Client: What is the target, and where does the binder sit?

Consultant: It is YwnA, a helix-turn-helix transcriptional regulator. The site spans several helices and neighbouring loops, mixing hydrophobic side chains with arginines. All structures and binding effects here are computed estimates, untested by experiment.

Client: Here is the target: MQRDTRLARLLHVLIHMHLRGGTTTSQTIALMLHTNPVVVRRTMGALRDAGFVTSTGGPGGGWALARDLDTLTVRDVCEAIAHTSLFAVGPAQDNDACPVEAAVNRRINAALATASAALMTAFGEVPLSEIAGEIRAPATRGRPR

And the starting minibinder: MSQEFLDWLSEDDQDDWTDFQNFLSSDREELYEAFHEMTGLGREEFERRHAALREEMSQYFRNLEEEFLRSQ

My changes are all to the binder. What about phenylalanine 35 to methionine and glutamate 37 to leucine?

Consultant: Phe35 rests on target Leu31, and Glu37 forms a salt bridge with target Arg20. Predicted binding is reduced, and no reliable pose emerges. Losing the charge pair or the ring could be responsible.

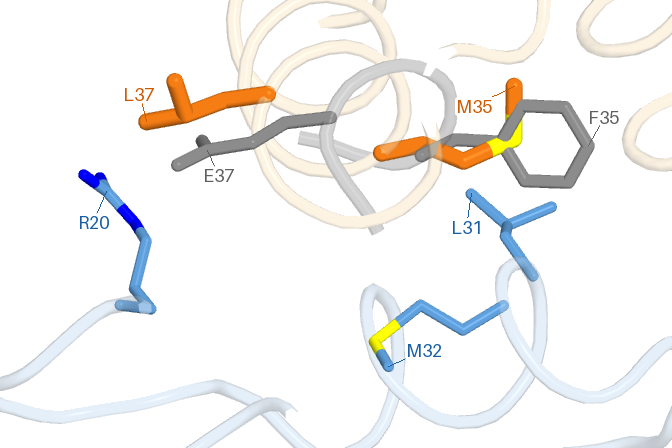
Changes at binder 35 and 37 near target Arg20, Leu31 and Met32, with old side chains gray, new ones orange and target residues blue. Dashes in these pictures mark polar contacts in a single prediction; the text counts only contacts that most of the models share.

Client: Phenylalanine 35 to leucine, with glutamate 56 to glycine?

Consultant: Besides Phe35's contact with target Leu31, this affects Glu56's hydrogen bond to target Asn36. Predicted binding is essentially unchanged, so the start remains the running best. Leu35 meets target Thr28, Leu31 and Met32, while Gly56 makes no lasting contact. The ring seems replaceable.

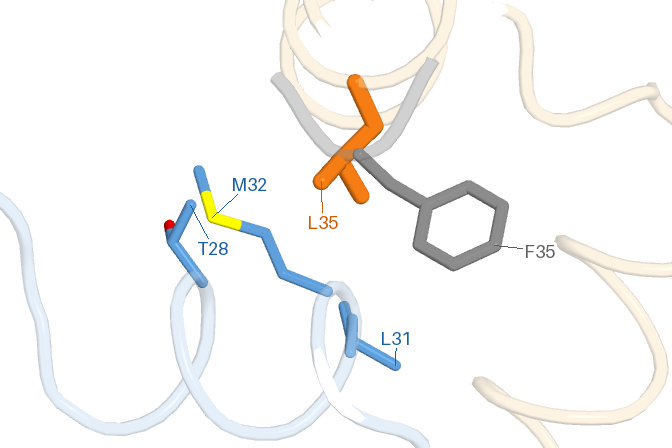
Phenylalanine 35 to leucine, beside target Thr28, Leu31 and Met32.

Client: Leucine 31 to histidine and arginine 49 to asparagine?

Consultant: Binder Leu31 touches target Gln27, Thr28 and Leu31. Arg49 hydrogen-bonds to the backbone of target Leu31 and Met32. The modelled interaction gets much weaker, with no dependable pose. Asparagine is probably too short for those bonds, and histidine may be too polar.

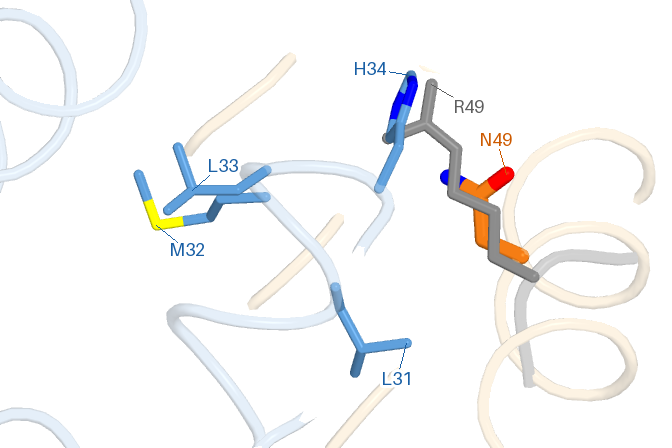
Arginine 49 to asparagine, near target Leu31, Met32 and His34.

Client: Alanine 34 to valine and methionine 57 to tyrosine?

Consultant: Ala34 grazes target Arg20 and Thr28; Met57 lies against target Asn36 and Val38. Predicted affinity increases greatly, making this the running best. Val34 now presses on target Arg20, Tyr57 on target Pro37, and binder Tyr60 on target Val38. Rings often stack well on proline, though either change could contribute.

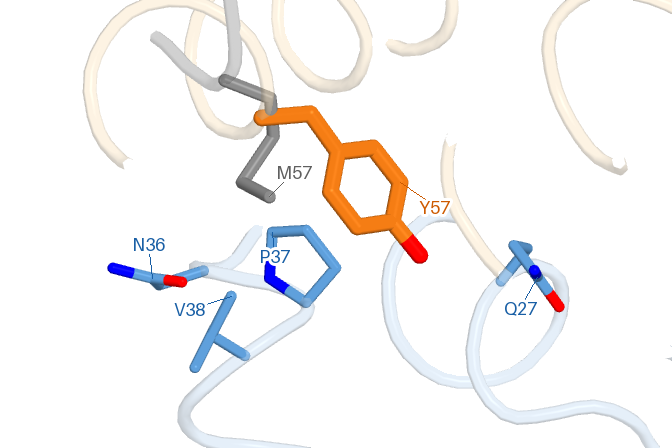
Methionine 57 to tyrosine, near target Asn36, Pro37 and Val38.

Client: Aspartate 16 to asparagine and phenylalanine 46 to proline?

Consultant: Asp16 touches target Val38 and pairs with target Arg41; Phe46 contacts target Leu31. This is a much poorer predicted binder, without a trustworthy pose. Proline plausibly disrupts the binder's helix, so the lost charge may not be the cause.

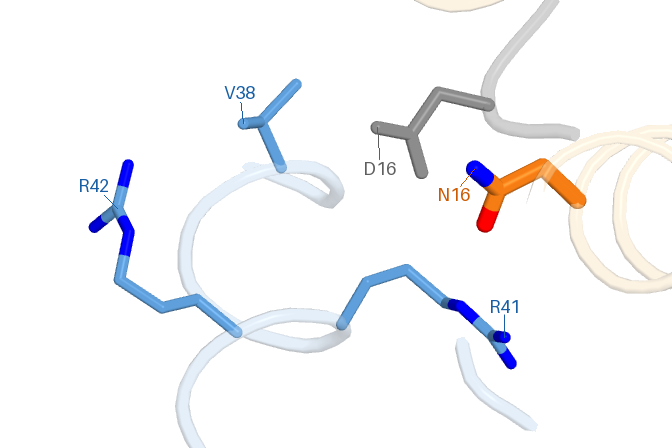
Aspartate 16 to asparagine, near target Val38, Arg41 and Arg42.

Client: Aspartate 19 to glutamate and methionine 38 to phenylalanine?

Consultant: Asp19 pairs with target Arg41 and makes a backbone hydrogen bond with target Gln27. Met38 contacts target His16, Arg20 and Thr24. Predicted affinity decreases sharply. Glu19 bonds to target Ser26 instead, and Phe38 meets target His16, Arg20 and Met32 but loses a backbone hydrogen bond to His16. Either loss could matter.

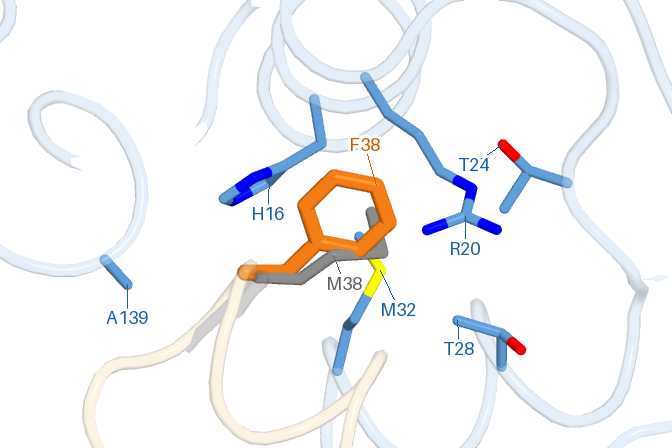
Methionine 38 to phenylalanine, near target His16, Arg20 and Met32.

Client: Aspartate 19 to glutamate again, with glutamate 56 to serine?

Consultant: Asp19 has its Arg41 salt bridge, and Glu56 rests on target Pro37. Predicted binding is greatly reduced. Glu19 reaches target Gln27, Pro59 and Gly60, while Ser56 bonds to target Asn36. Both glutamate variants lose the bridge, suggesting that length matters alongside charge.

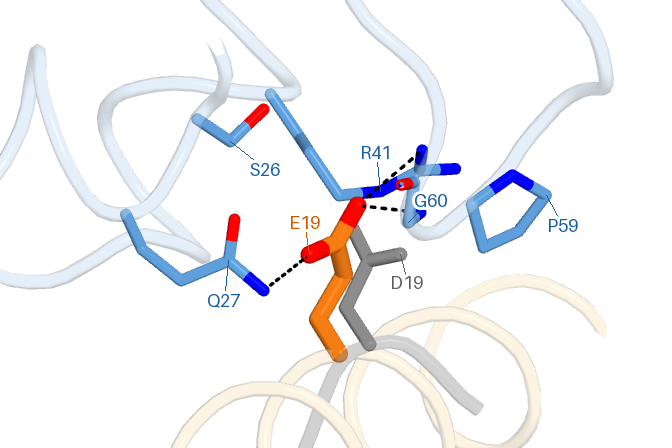
Aspartate 19 to glutamate, near target Gln27, Arg41, Pro59 and Gly60.

Client: Leucine 31 to histidine and tyrosine 60 to leucine?

Consultant: Binder Leu31 touches target Leu31, and Tyr60 touches target Val38. The modelled interaction gets far weaker. Both replacements only skim those partners. Histidine probably suits this hydrophobic contact poorly, though it never appears alone.

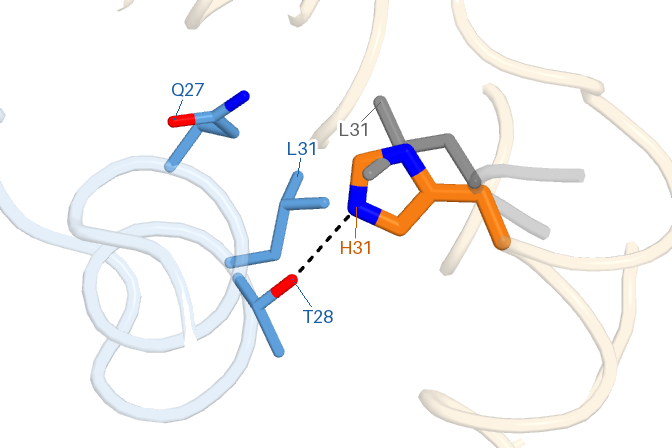
Leucine 31 to histidine, beside target Gln27, Thr28 and Leu31.

Client: Glutamate 56 to alanine and tyrosine 57 to glutamine?

Consultant: Both lie against target Pro37. Predicted affinity decreases steeply. Gln57 still touches it, Ala56 loses steady contact, and binder Glu37 loses its bridge to target Arg20. Since glycine at 56 is tolerated in an earlier variant, the missing ring is the likelier cause.

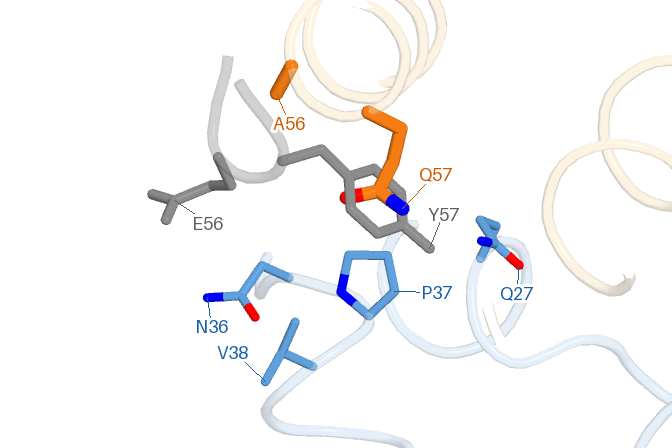
Changes at binder 56 and 57, near target Asn36, Pro37 and Val38.

Client: Aspartate 12 to glutamate and aspartate 16 to leucine?

Consultant: Asp12 hardly reaches target Arg41, while Asp16 pairs with it and touches target Val38. Predicted binding is improved, and this becomes the running best. Glu12 forms a salt bridge with target Arg42; Leu16 nestles against target Pro37, Val38 and Arg41. The pair plausibly adds hydrophobic contact while relocating a charge pair.

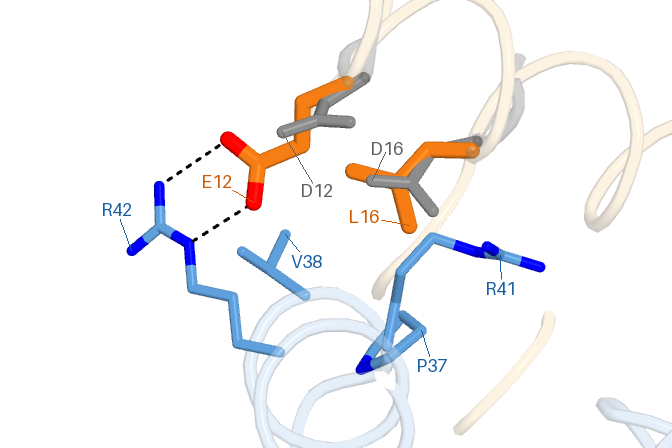
Changes at binder 12 and 16, near target Pro37, Val38, Arg41 and Arg42.

Client: Valine 34 to asparagine and tyrosine 57 to phenylalanine?

Consultant: Val34 contacts target Arg20, and Tyr57 target Pro37. Predicted affinity stays about level, so neither is kept. Asn34 hydrogen-bonds to Arg20, and Phe57 retains the proline contact, suggesting the hydroxyl is dispensable.

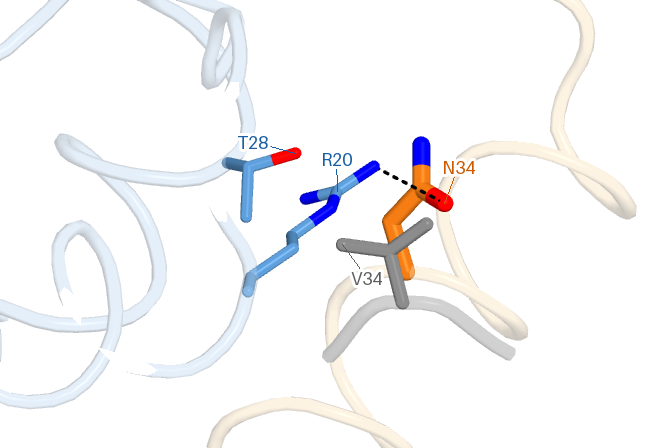
Valine 34 to asparagine, near target Arg20 and Thr28.

Client: Leucine 16 to valine and tyrosine 60 to glycine?

Consultant: Leu16 touches target Pro37, Val38 and Arg41; Tyr60 also touches Val38. Predicted binding is roughly unchanged, and the running best stays. Val16 keeps the Val38 and Arg41 contacts, while Gly60 has no steady partner. Tyr60 appears to contribute little here.

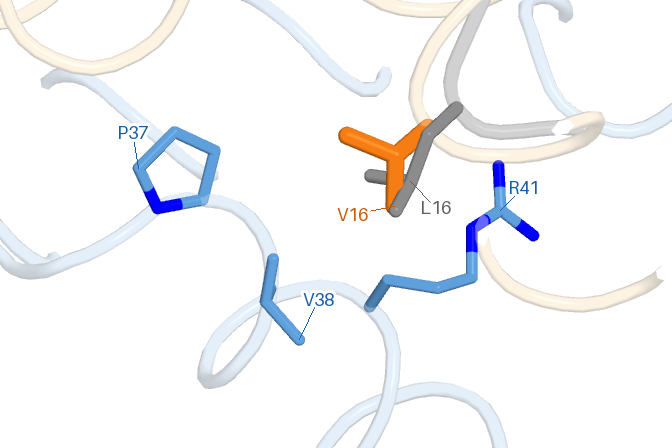
Leucine 16 to valine, beside target Pro37, Val38 and Arg41.

Client: Histidine 50 to phenylalanine and leucine 53 to phenylalanine?

Consultant: His50 brushes target Leu31, while Leu53 sits against target Ala30, Leu31 and Pro37. The modelled interaction gets weaker. Phe50 remains marginal, and Phe53 trades Ala30 for target Gln27. Binder Glu12 loses its bridge, so the added bulk may shift the binder.

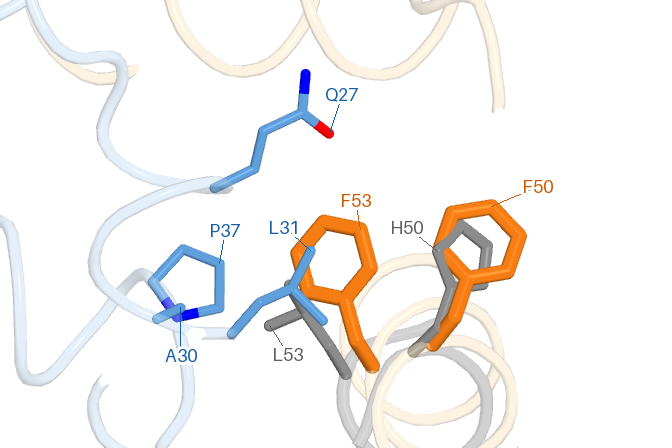
Phenylalanines at binder 50 and 53, near target Gln27, Ala30, Leu31 and Pro37.

Client: Leucine 31 to proline and arginine 49 to valine?

Consultant: Both touch target Leu31, and Arg49 bonds to the backbone there and at target Met32. Predicted binding is drastically reduced, with no credible pose. Valine's side chain cannot make those bonds, and proline likely distorts its helix.

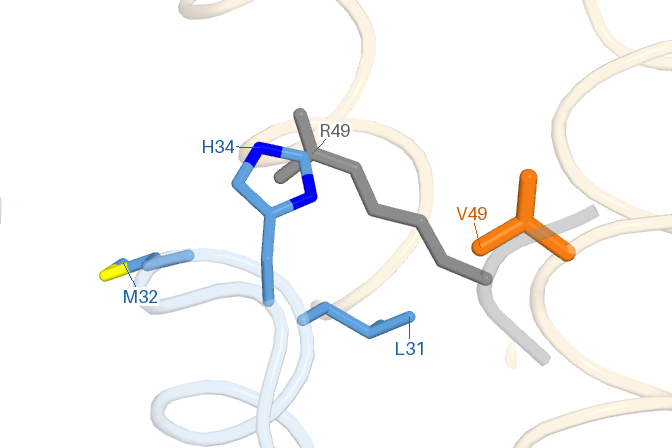
Arginine 49 to valine, near target Leu31, Met32 and His34.

Client: Valine 34 to glutamine and methionine 38 to alanine?

Consultant: Val34 leans on target Arg20. Met38 touches target His16, Thr24 and Met32, with a backbone hydrogen bond to His16. This is a better predicted binder and the new running best. Gln34 hydrogen-bonds to target Thr28. Ala38 keeps touching His16 and Met32, its backbone bond moving to target His12. A smaller side chain may allow a closer fit, though the effects are not separated.

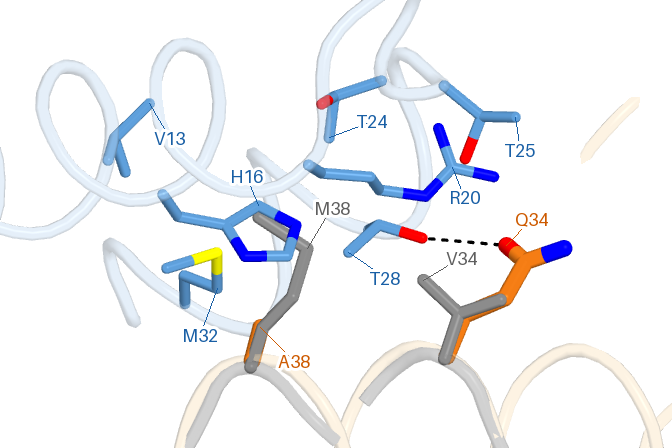
Changes at binder 34 and 38, near target His16, Arg20, Thr28 and Met32.

Client: Glutamine 34 to threonine and tyrosine 60 to methionine?

Consultant: Gln34 bonds to target Thr28, and Tyr60 contacts target Val38. Predicted affinity decreases. Both replacements make only glancing contact, and binder Glu12 and Leu16 lose contacts too. Threonine may be too short to reach Thr28 well.

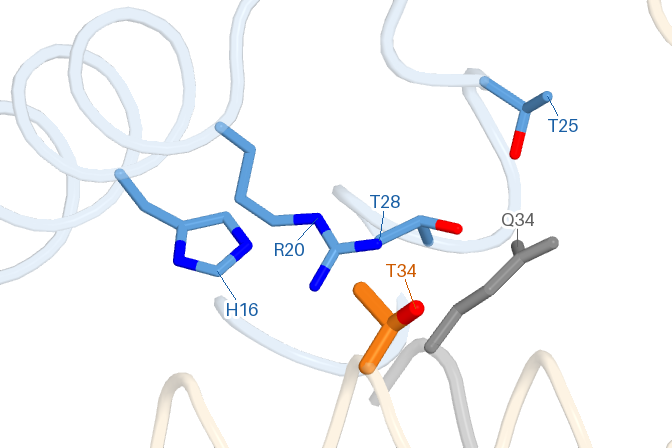
Glutamine 34 to threonine, near target His16, Arg20 and Thr28.

Client: Aspartate 15 to serine and glutamate 56 to aspartate?

Consultant: Asp15 pairs with target Arg41, and Glu56 touches target Pro37. Predicted binding is about the same, so neither carries forward. Ser15 has no stable contact, while Asp56 retains Pro37. Perhaps binder Asp19 satisfies Arg41 sufficiently.

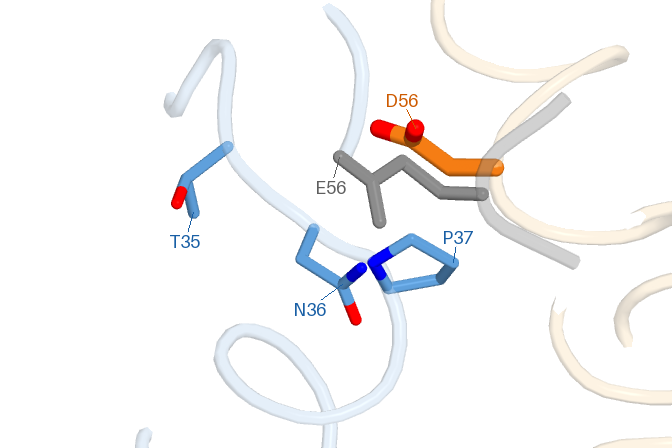
Glutamate 56 to aspartate, near target Asn36 and Pro37.

Client: Alanine 52 to histidine and glutamate 56 to tyrosine?

Consultant: Ala52 just reaches target His34, and Glu56 rests on target Pro37. The variant is a poorer predicted binder. His52 makes no lasting contact, while Tyr56 spreads over target Asn36, Pro37 and Val38. These contacts don't explain the decline.

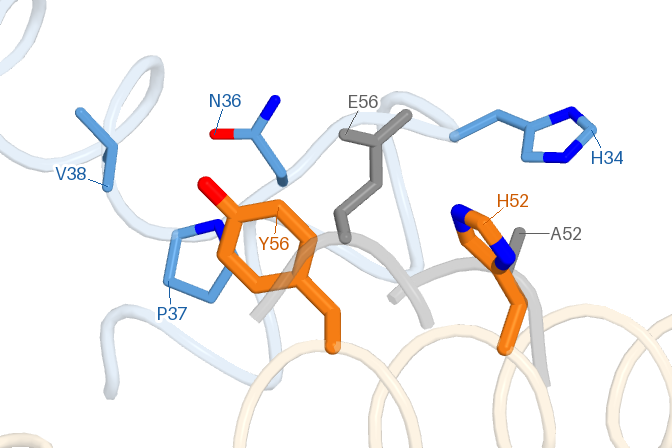
Changes at binder 52 and 56, near target His34, Asn36, Pro37 and Val38.

Client: Which design is best overall?

Consultant: The one carrying Glu12, Leu16, Gln34, Ala38 and Tyr57. It is a far better predicted binder than the start, with a confidently modelled interface.

Its sequence is: MSQEFLDWLSEEDQDLWTDFQNFLSSDREELYEQFHEATGLGREEFERRHAALREEYSQYFRNLEEEFLRSQ

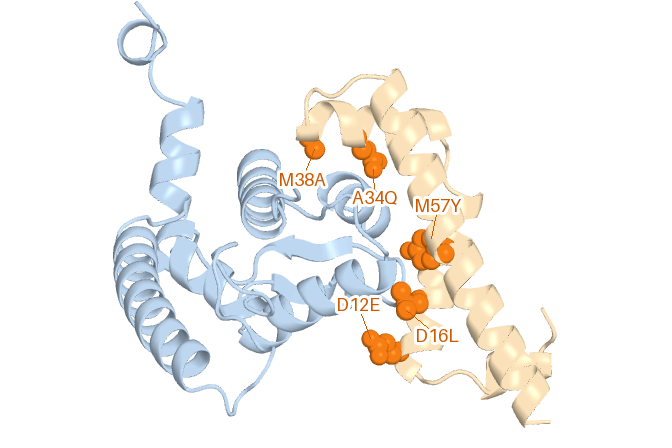
The whole complex, with the target pale blue, the binder pale orange and side chains differing from the start as orange spheres.

Client: What does this target want from a binder?

Consultant: The predictions favor hydrophobic cover for two patches. Around target Leu31 and Met32, that means binder Leu31, Phe46, Leu53 and phenylalanine or leucine at 35, with Arg49 bonding to the target's backbone. Around target Pro37 and Val38, it means an aromatic ring at binder 57 and leucine or valine at 16.

They also favor binder Asp19 facing target Arg41, Glu12 reaching target Arg42, and Gln34 bonding to target Thr28 alongside a small Ala38. Binder positions 15, 56 and 60 tolerate some replacements.

They disfavor helical prolines, histidine at binder 31, glutamate at 19, shorter residues at 49 and added bulk at 38 or 53. Because the changes come in pairs, each single-position preference remains an inference.